PucR family transcriptional regulator, from *Limosilactobacillus reuteri*

Target sequence: MLKRKDGKELIDTICEFIKCNMSVNQTAHNLFVHRNTLNNRLLRIKKLFELDPKNTEDLFQLFIGYISFYYRQTL

Starting binder, a nanobody numbered sequentially along the chain: QVQLQESGGGLVQAGGSLTLSCAVSGLTSSVLAVGWFRQAPGKEREFVAAIIIEDGDTYYTDSVKGRFTISRDNAKNTVFLQMNSLKPEDTAVYYCAAILRKNPFKRNRDKRNLYWGQGTQVTVSS

Backbone model:
Amino acid sequence: MLKRKDGKELIDTICEFIKCNMSVNQTAHNLFVHRNTLNNRLLRIKKLFELDPKNTEDLFQLFIGYISFYYRQTL
Amino acid sequence: QVQLQESGGGLVQAGGSLTLSCAVSGLTSSVLAVGWFRQAPGKEREFVAAIIIEDGDTYYTDSVKGRFTISRDNAKNTVFLQMNSLKPEDTAVYYCAAILRKNPFKRNRDKRNLYWGQGTQVTVSS
């Protein structure tokens, strides 16, 4: 279960990471955070969902799952 | 249980267009989304576009936005990727993938809910 504030941060990270073709440096740049901050967020996602965002299949599943679940909650 | 077959690949000149098709069969009512990915030689497979089956919402990687359009037919058994203004860097094997609704008893094994087609080659000559 995700809290409102934590969920937005994680979904923004997932969405940007897939758009940046899984580039840590480009994603961190686009999110205006340091690389270490981004890596910590990616580790938190992996820990929370037992899906590794650095794996293409897992990232796609995270992306689709979050959009379908979280986006519908906010609309 | 879900089977995917891509078609429509080929050789095309830069600036040209192609339409890829992904025929989805099997447990089609369980499909949450269909996506297109591509893999150039020596590179990792990358996301291209996705469509959510229930509501038709679409998503694209930045490099194809405005040039590629993902869509589906009325029966929702075929997903298309219209590729316009093709560039040599679009050369790749294109794969469609389907993600199924998550089984609540298989949370740690969600990878079995993702199915891939065999791929279709797109070659864009300059």

Every structure and every binding effect described here is a computed prediction, not a measurement.

## Candidate 1: Pro104→Val, Asn108→Arg, Arg112→Ser

The Pro104→Val, Asn108→Arg, Arg112→Ser variant was predicted to bind more strongly than the starting design, by a plain margin. All three edits sit in CDR3, and none of the original side chains had a steady contact with the target. In the new model, the binder's Val104 packed against the target's Gly65, and Arg108 came lightly into contact with the target's Glu50. Ser112 still had no steady partner. A positive side chain near the negative Glu50 is a plausible help, but the three edits were only tried together, so the gain cannot be assigned to one of them. All three were carried forward into the baseline.

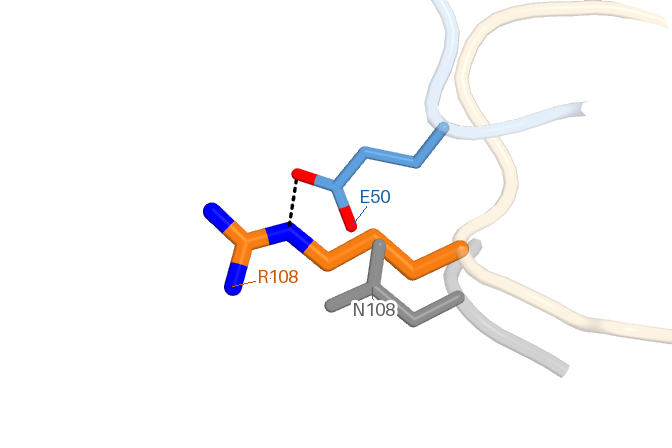
Close-up of Asn108→Arg near the target's Glu50, with the old side chain in gray, the new one in orange and the target in blue. Throughout, dashed lines are the polar contacts of just the one model drawn; only those that persist from model to model count as bonds in the text.

## Candidate 2: Leu32→Val, Ile52→Asp

With Leu32→Val and Ile52→Asp in place, the baseline was predicted to remain much the better binder of the target. Leu32, in CDR1, had packed against the target's Ile64, and Ile52, in CDR2, lightly touched the same residue. The model could not place the edited binder with confidence, so its new contacts are unknown. The likely problem is chemical: Asp52 would put a negative charge beside a greasy isoleucine. Val32 is nonpolar but smaller than leucine, and its share of the loss is unclear. The baseline kept Leu32 and Ile52.

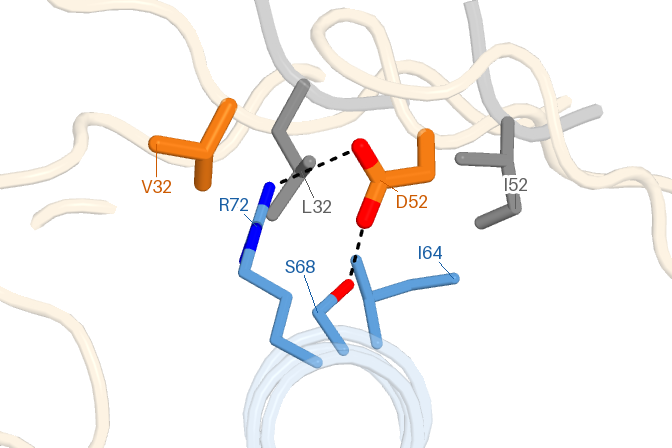
Close-up of Leu32→Val and Ile52→Asp, with the target's Ile64, Ser68 and Arg72.

## Candidate 3: Tyr59→Asp, Arg101→Gln

Tyr59→Asp with Arg101→Gln was expected to weaken binding by a large margin. Tyr59, in CDR2, had laid its aromatic ring against the target's Phe63 and Ile67. Arg101, in CDR3, sat close to the target's Arg72, which carries the same charge, so replacing it with neutral glutamine might have been expected to ease some repulsion. Any such relief did not rescue the pair, and no reliable bound arrangement emerged. The probable cause is Asp59, a small charged group in place of a ring on a nonpolar patch. Neither edit was kept.

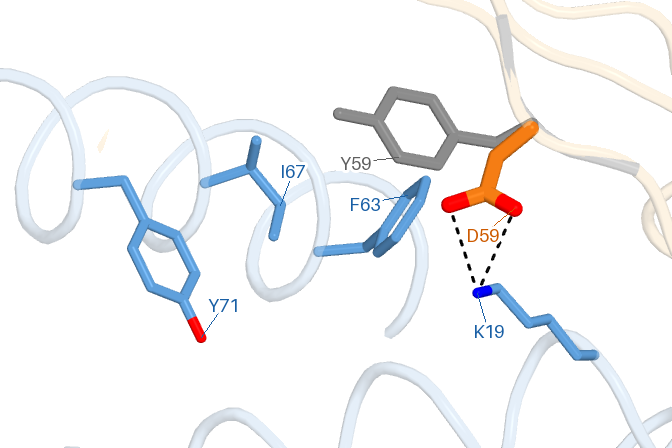
Close-up of Tyr59→Asp, with the target's Lys19, Phe63, Ile67 and Tyr71.

## Candidate 4: Ala33→Phe, Arg109→Glu

Scoring Ala33→Phe with Arg109→Glu suggested much poorer binding to the target than the baseline. Ala33, in CDR1, had packed its small side chain against the target's Ile64, while Arg109, in CDR3, had no steady contact. The edited complex was not modelled with confidence, so there are no new contacts to compare. Phenylalanine is far larger than alanine and may have been hard to accommodate, but the charge reversal at position 109 came with it and could also have contributed. The baseline stayed as it was.

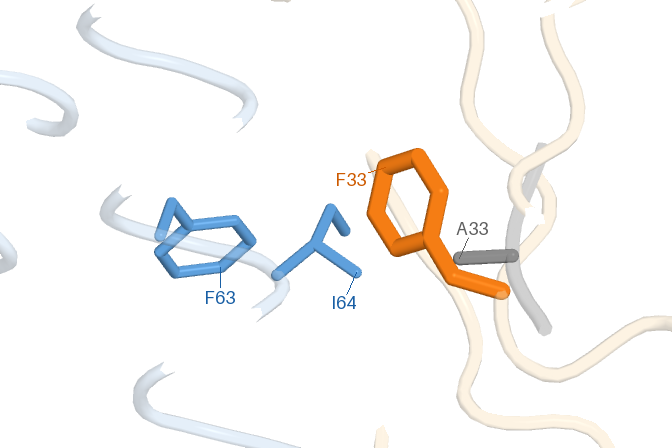
Close-up of Ala33→Phe, with the target's Phe63 and Ile64.

## Candidate 5: Leu32→Ser, Gly35→Ile, Ile99→Val

Together, Leu32→Ser, Gly35→Ile and Ile99→Val were predicted to weaken binding to the target severely. In the baseline, Leu32 in CDR1 packed on the target's Ile64, Gly35 in CDR1 lightly touched Phe60, and Ile99 in CDR3 packed on Phe60, Gln61 and Ile64. The variant gave no dependable pose. Serine is small and polar, so it offers little to a nonpolar neighbor such as Ile64, which probably accounts for some of the loss. The effects of added bulk at 35 and a shorter side chain at 99 cannot be separated from it. None of the three was carried forward.

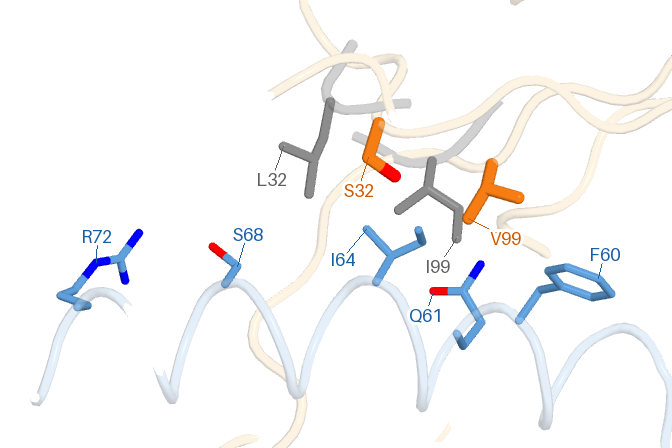
Close-up of Leu32→Ser and Ile99→Val, with the target's Phe60, Gln61, Ile64, Ser68 and Arg72.

## Candidate 6: Glu54→Asp, Asp55→Arg

When Glu54→Asp and Asp55→Arg were introduced into the binder, binding to the target was predicted to improve plainly. Both positions are in CDR2. Glu54 had formed a salt bridge with the target's Arg72, and the shorter Asp54 had no steady contact. Asp55 had touched nothing steadily, whereas Arg55 packed against the target's Tyr71. The new contact with that aromatic ring may have outweighed the lost salt bridge, though the pair was never split. Both edits joined the baseline, alongside Val104, Arg108 and Ser112.

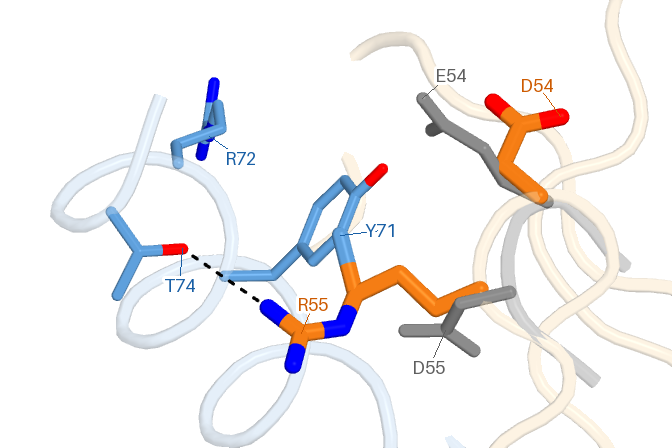
Close-up of Glu54→Asp and Asp55→Arg, with the target's Tyr71, Arg72 and Thr74.

## Candidate 7: Ala97→Leu, Val104→Thr

The Ala97→Leu, Val104→Thr variant was predicted to bind less strongly than the baseline. Both edits are in CDR3. Ala97 had only lightly touched the target's Phe60, and Leu97 packed on it properly. At position 104, valine had packed on the target's Gly65, with its backbone hydrogen-bonded to Gln61; threonine kept neither contact. Elsewhere, the binder's Lys111 gained a salt bridge with the target's Asp58, but Tyr59 lost its packing on Ile67 and Leu114 lost its packing on Phe60. The likeliest reading is that the scattered losses cost more than the gains returned. Ala97 and Val104 stayed.

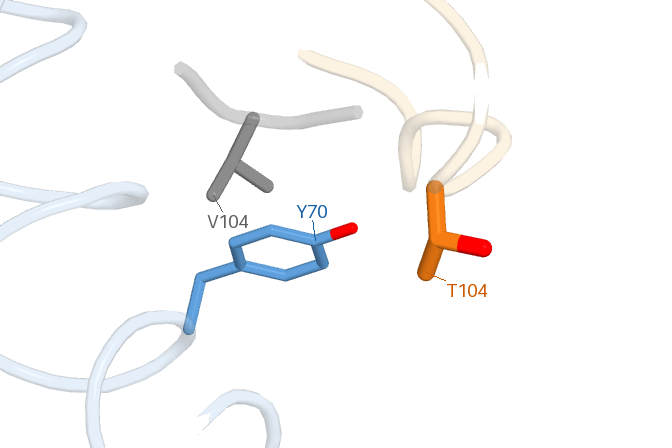
Close-up of Val104→Thr near the target's Tyr70, with the old binder laid onto the new pose.

## Candidate 8: Lys106→Leu, Arg107→Thr

With Lys106→Leu and Arg107→Thr, the baseline was predicted to be roughly matched as a binder of the target. Both residues are in CDR3. Lys106 had made slight contact with the target's Leu51 and Gln61; Leu106 made equally slight contact with Phe49 and Leu51. Arg107 had no steady partner, and Thr107 only brushed Phe49 and Glu50. One set of weak contacts replaced another, which fits the lack of change. The edits were not adopted.

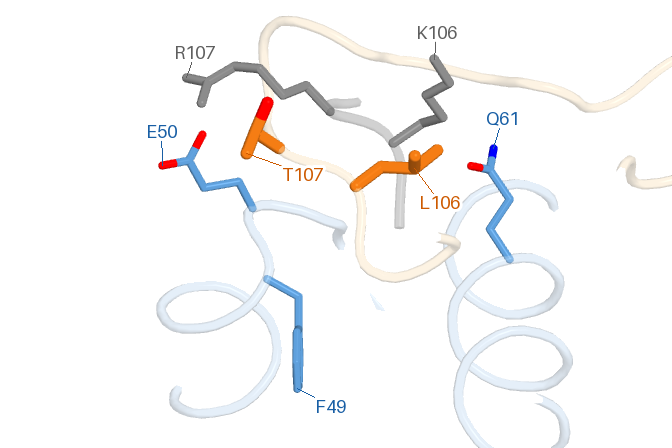
Close-up of Lys106→Leu and Arg107→Thr, with the target's Phe49, Glu50 and Gln61.

## Candidate 9: Tyr59→Phe, Arg107→Gly

Tyr59→Phe with Arg107→Gly was expected to leave binding about as it was. Phe59, in CDR2, packed on the target's Phe63 and Ile67 just as Tyr59 had. The two side chains differ only by a hydroxyl group, so the aromatic ring probably does most of the work here. In CDR3, Arg107 had lacked a steady contact, and Gly107 lay lightly against Glu50 and its neighbors Phe49 and Leu51. With no clear gain, the baseline kept Tyr59 and Arg107.

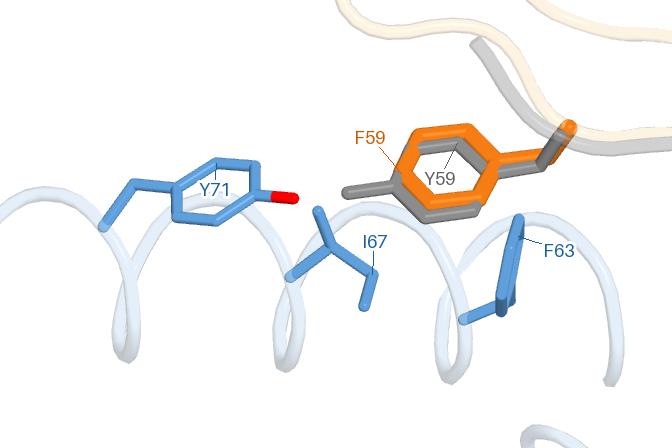
Close-up of Tyr59→Phe, with the target's Phe63, Ile67 and Tyr71.

## Candidate 10: Gly35→Val, Phe105→His

Scoring Gly35→Val with Phe105→His suggested far poorer binding to the target. Gly35, in CDR1, had lightly touched the target's Phe60, and Phe105, in CDR3, had packed on Phe49 and Gly65. The model reached no trustworthy placement for the variant. Histidine is more polar than phenylalanine and so probably suits this greasy contact less well, but valine also added bulk at position 35, and the two effects cannot be told apart. Both original residues remained in the baseline.

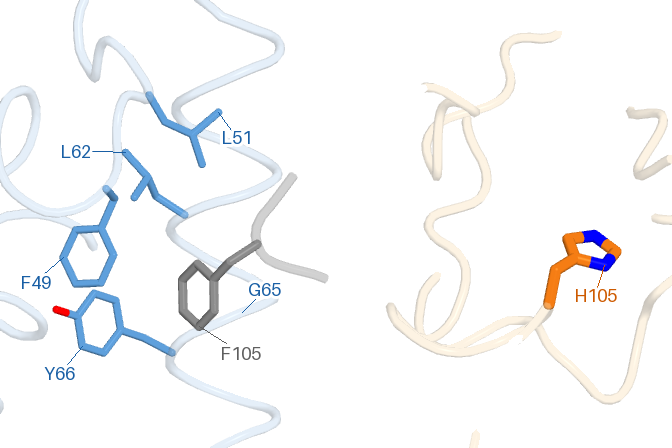
Close-up of Phe105→His, the variant laid onto the earlier design's pose, with the target's Phe49, Leu51, Leu62, Gly65 and Tyr66.

## Candidate 11: Gly35→Met, Val104→Thr, Lys111→His

The combination of Gly35→Met, Val104→Thr and Lys111→His was predicted to weaken binding to the target greatly. Gly35 had lightly touched the target's Phe60, Val104 had packed on Gly65 with a backbone hydrogen bond to Gln61, and Lys111, in CDR3, had slight contact with Glu57. No firm pose was found for the edited binder. Val104→Thr had also been part of candidate 7, which lost less and was still placed confidently. That points suspicion at the bulky methionine or the change at 111, without deciding between them. The baseline did not change.

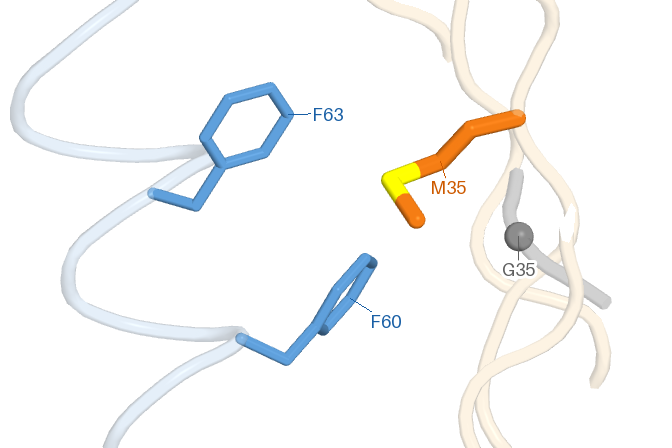
Close-up of Gly35→Met, with the target's Phe60 and Phe63.

## Candidate 12: Ala50→Tyr, Lys106→Ser

When Ala50→Tyr and Lys106→Ser were introduced into the binder, binding to the target was predicted to weaken by a large margin. Ala50, in CDR2, lay lightly against the target's Phe60 and Ile64, and Lys106, in CDR3, lightly touched Leu51 and Gln61. The edited complex could not be modelled reliably. Tyrosine is much larger than alanine, so crowding at position 50 is a reasonable suspicion, though not a demonstrated cause. Ala50 and Lys106 were retained.

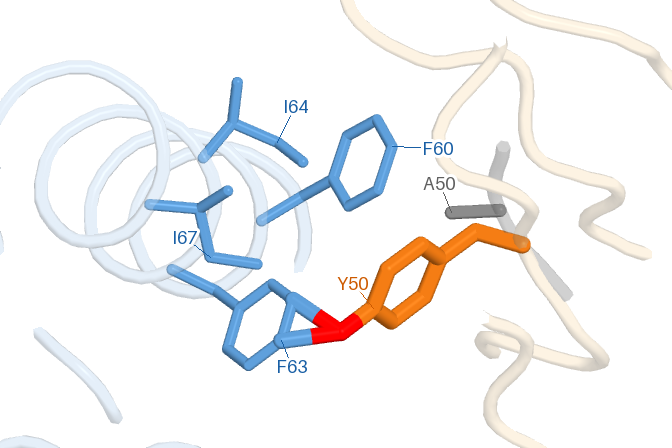
Close-up of Ala50→Tyr, with the target's Phe60, Phe63, Ile64 and Ile67.

## Candidate 13: Val34→Trp, Asp54→Tyr

The Val34→Trp, Asp54→Tyr variant was predicted to bind much less strongly than the baseline. Val34, in CDR1, had made slight contact with the target's Phe60, while Asp54, in CDR2, had no steady contact to lose. Again the variant's bound position was too uncertain to read contacts from. Tryptophan is far bulkier than valine and may not have fitted, but the large ring at position 54 was tested at the same time. Neither edit went forward.

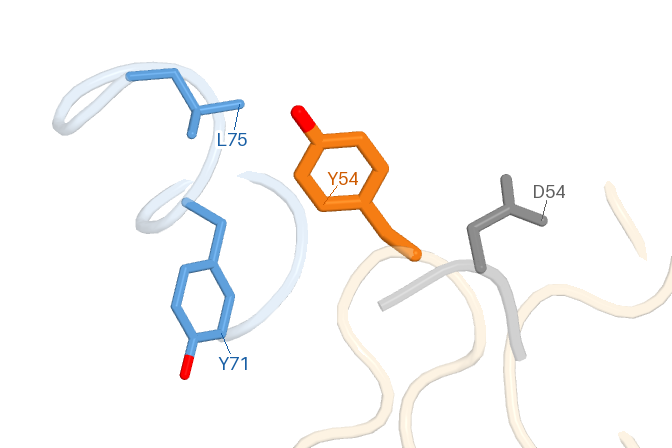
Close-up of Asp54→Tyr, with the target's Tyr71 and Leu75.

## Candidate 14: Lys106→Ser, Lys111→Asn

With Lys106→Ser and Lys111→Asn, the baseline was predicted to remain the better binder of the target, by a plain margin. Both edits are in CDR3. Ser106 kept a light touch on the target's Leu51 but lost the one on Gln61. Asn111 stayed lightly in contact with Glu57, as Lys111 had been. Contacts changed little, so they explain little; one possible cost is the loss of lysine's positive charge beside the negative Glu57. The baseline kept both lysines.

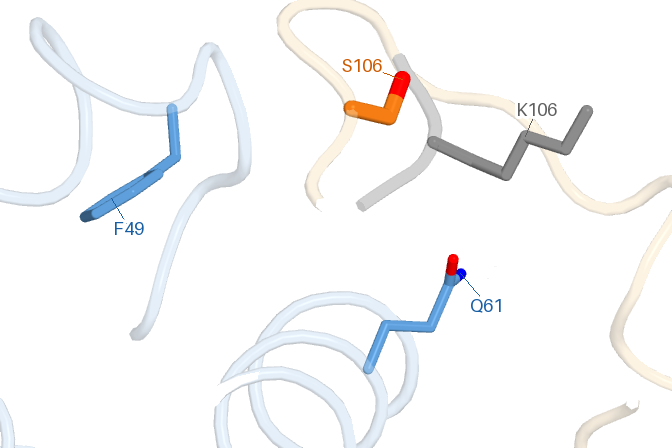
Close-up of Lys106→Ser, with the target's Phe49 and Gln61.

## Candidate 15: Leu32→Tyr, Ala33→Tyr

Leu32→Tyr with Ala33→Tyr was expected to weaken binding plainly. Yet both CDR1 tyrosines packed on the target's Ile64, as the original residues had, and Tyr32 added a hydrogen bond to Ser68. In CDR3, Asn103 gained a backbone hydrogen bond to Gln61, Arg107 packed on Glu50 and Arg108 on Asp58. The only listed loss was the packing of the binder's Ile99 on Phe60. These contacts do not explain the poorer prediction. They do show that a large ring at position 33 can be placed, so size alone may not account for candidate 4. Leu32 and Ala33 stayed.

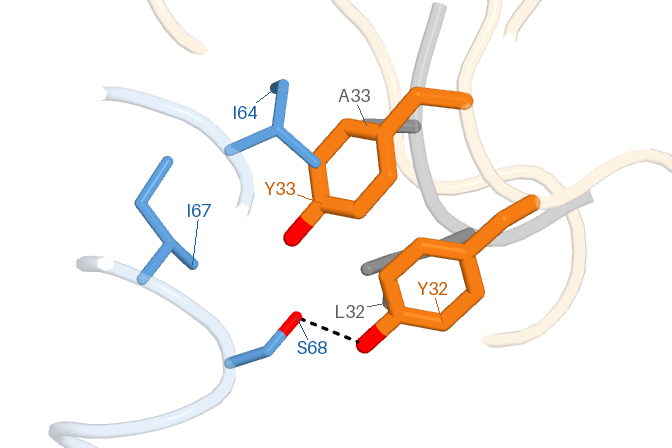
Close-up of Leu32→Tyr and Ala33→Tyr, with the target's Ile64, Ile67 and Ser68.

## Candidate 16: Ile99→Leu, Lys102→Glu

Scoring Ile99→Leu with Lys102→Glu suggested far better binding to the target than the baseline. Both edits are in CDR3. Leu99 still packed on the target's Gln61 and Ile64 but gave up Phe60, and position 102 had no steady contact before or after. Elsewhere, Phe47 gained a backbone hydrogen bond to Asn21, Thr61 packed on Asn21, and Asn103 made a backbone hydrogen bond to Gln61. Against that, Arg55 lost its packing on Tyr71, Thr61 its hydrogen bond to the backbone of Lys19, and Trp116 its hydrogen bond to Glu57. This mixed exchange does not account for so large a gain, and the edits were not separated. Both entered the baseline.

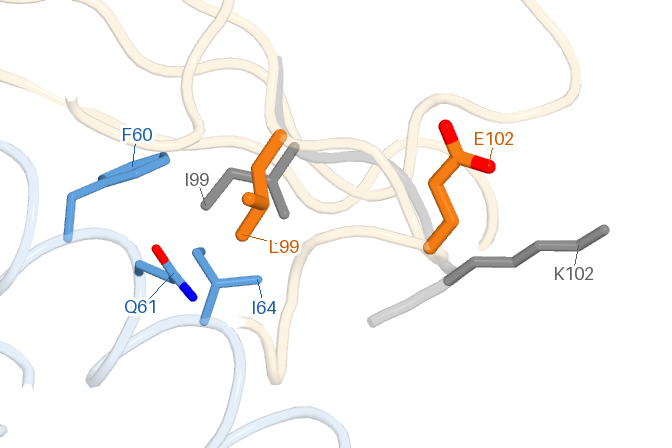
Close-up of Ile99→Leu and Lys102→Glu, with the target's Phe60, Gln61 and Ile64.

## Best design

The overall best was the design from candidate 16, predicted to bind far better than the starting nanobody. It carries Asp54, Arg55, Leu99, Glu102, Val104, Arg108 and Ser112.

Final binder sequence: QVQLQESGGGLVQAGGSLTLSCAVSGLTSSVLAVGWFRQAPGKEREFVAAIIIDRGDTYYTDSVKGRFTISRDNAKNTVFLQMNSLKPEDTAVYYCAALLRENVFKRRRDKSNLYWGQGTQVTVSS

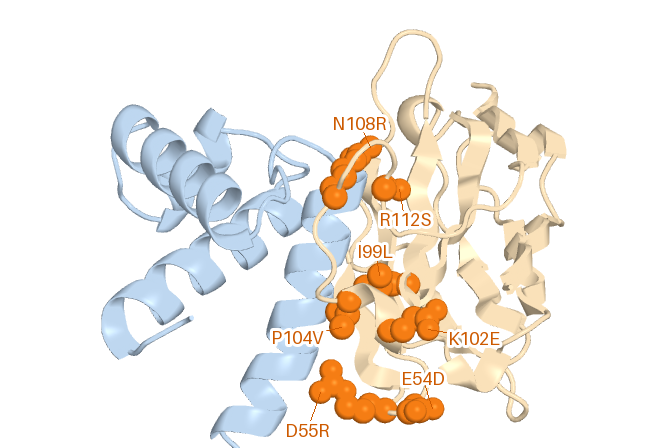
The whole final complex, with the target in pale blue, the binder in pale orange and the side chains that differ from the start as orange spheres.

## What this target wants from a binder

The predictions favor a nonpolar center facing the target's Phe60, Phe63, Ile64 and Ile67. Leucine was the best choice tried at binder position 32, and an aromatic ring suits 59, where phenylalanine did about as well as tyrosine. Ile52 and Leu99 also pack here in the final model. Polar or charged replacements at 32, 52 and 59 all appeared in losing candidates, though always with other edits.

Small residues look safest at 33, 35 and 50. Every larger side chain tried there came with a loss, but never alone.

In CDR3, Val104 is favored over threonine, and Phe105 is worth keeping against the target's nonpolar surface. Positive charge suits the acidic stretch: in the final model, Arg107 forms a salt bridge with Glu50, and Arg108 forms one with Asp58. Even so, position 107 tolerated threonine and glycine in earlier backgrounds. Lys111 is best left alone, since both candidates that replaced it lost.

The framework contributes too, with Arg45 reaching Glu57 and Glu46, Phe47 and Ser63 meeting Asn21. Those positions were never edited, so their importance is inferred from contacts only. What to avoid, on these predictions, is charge or lost greasy surface at the center, and added bulk where the binder is small.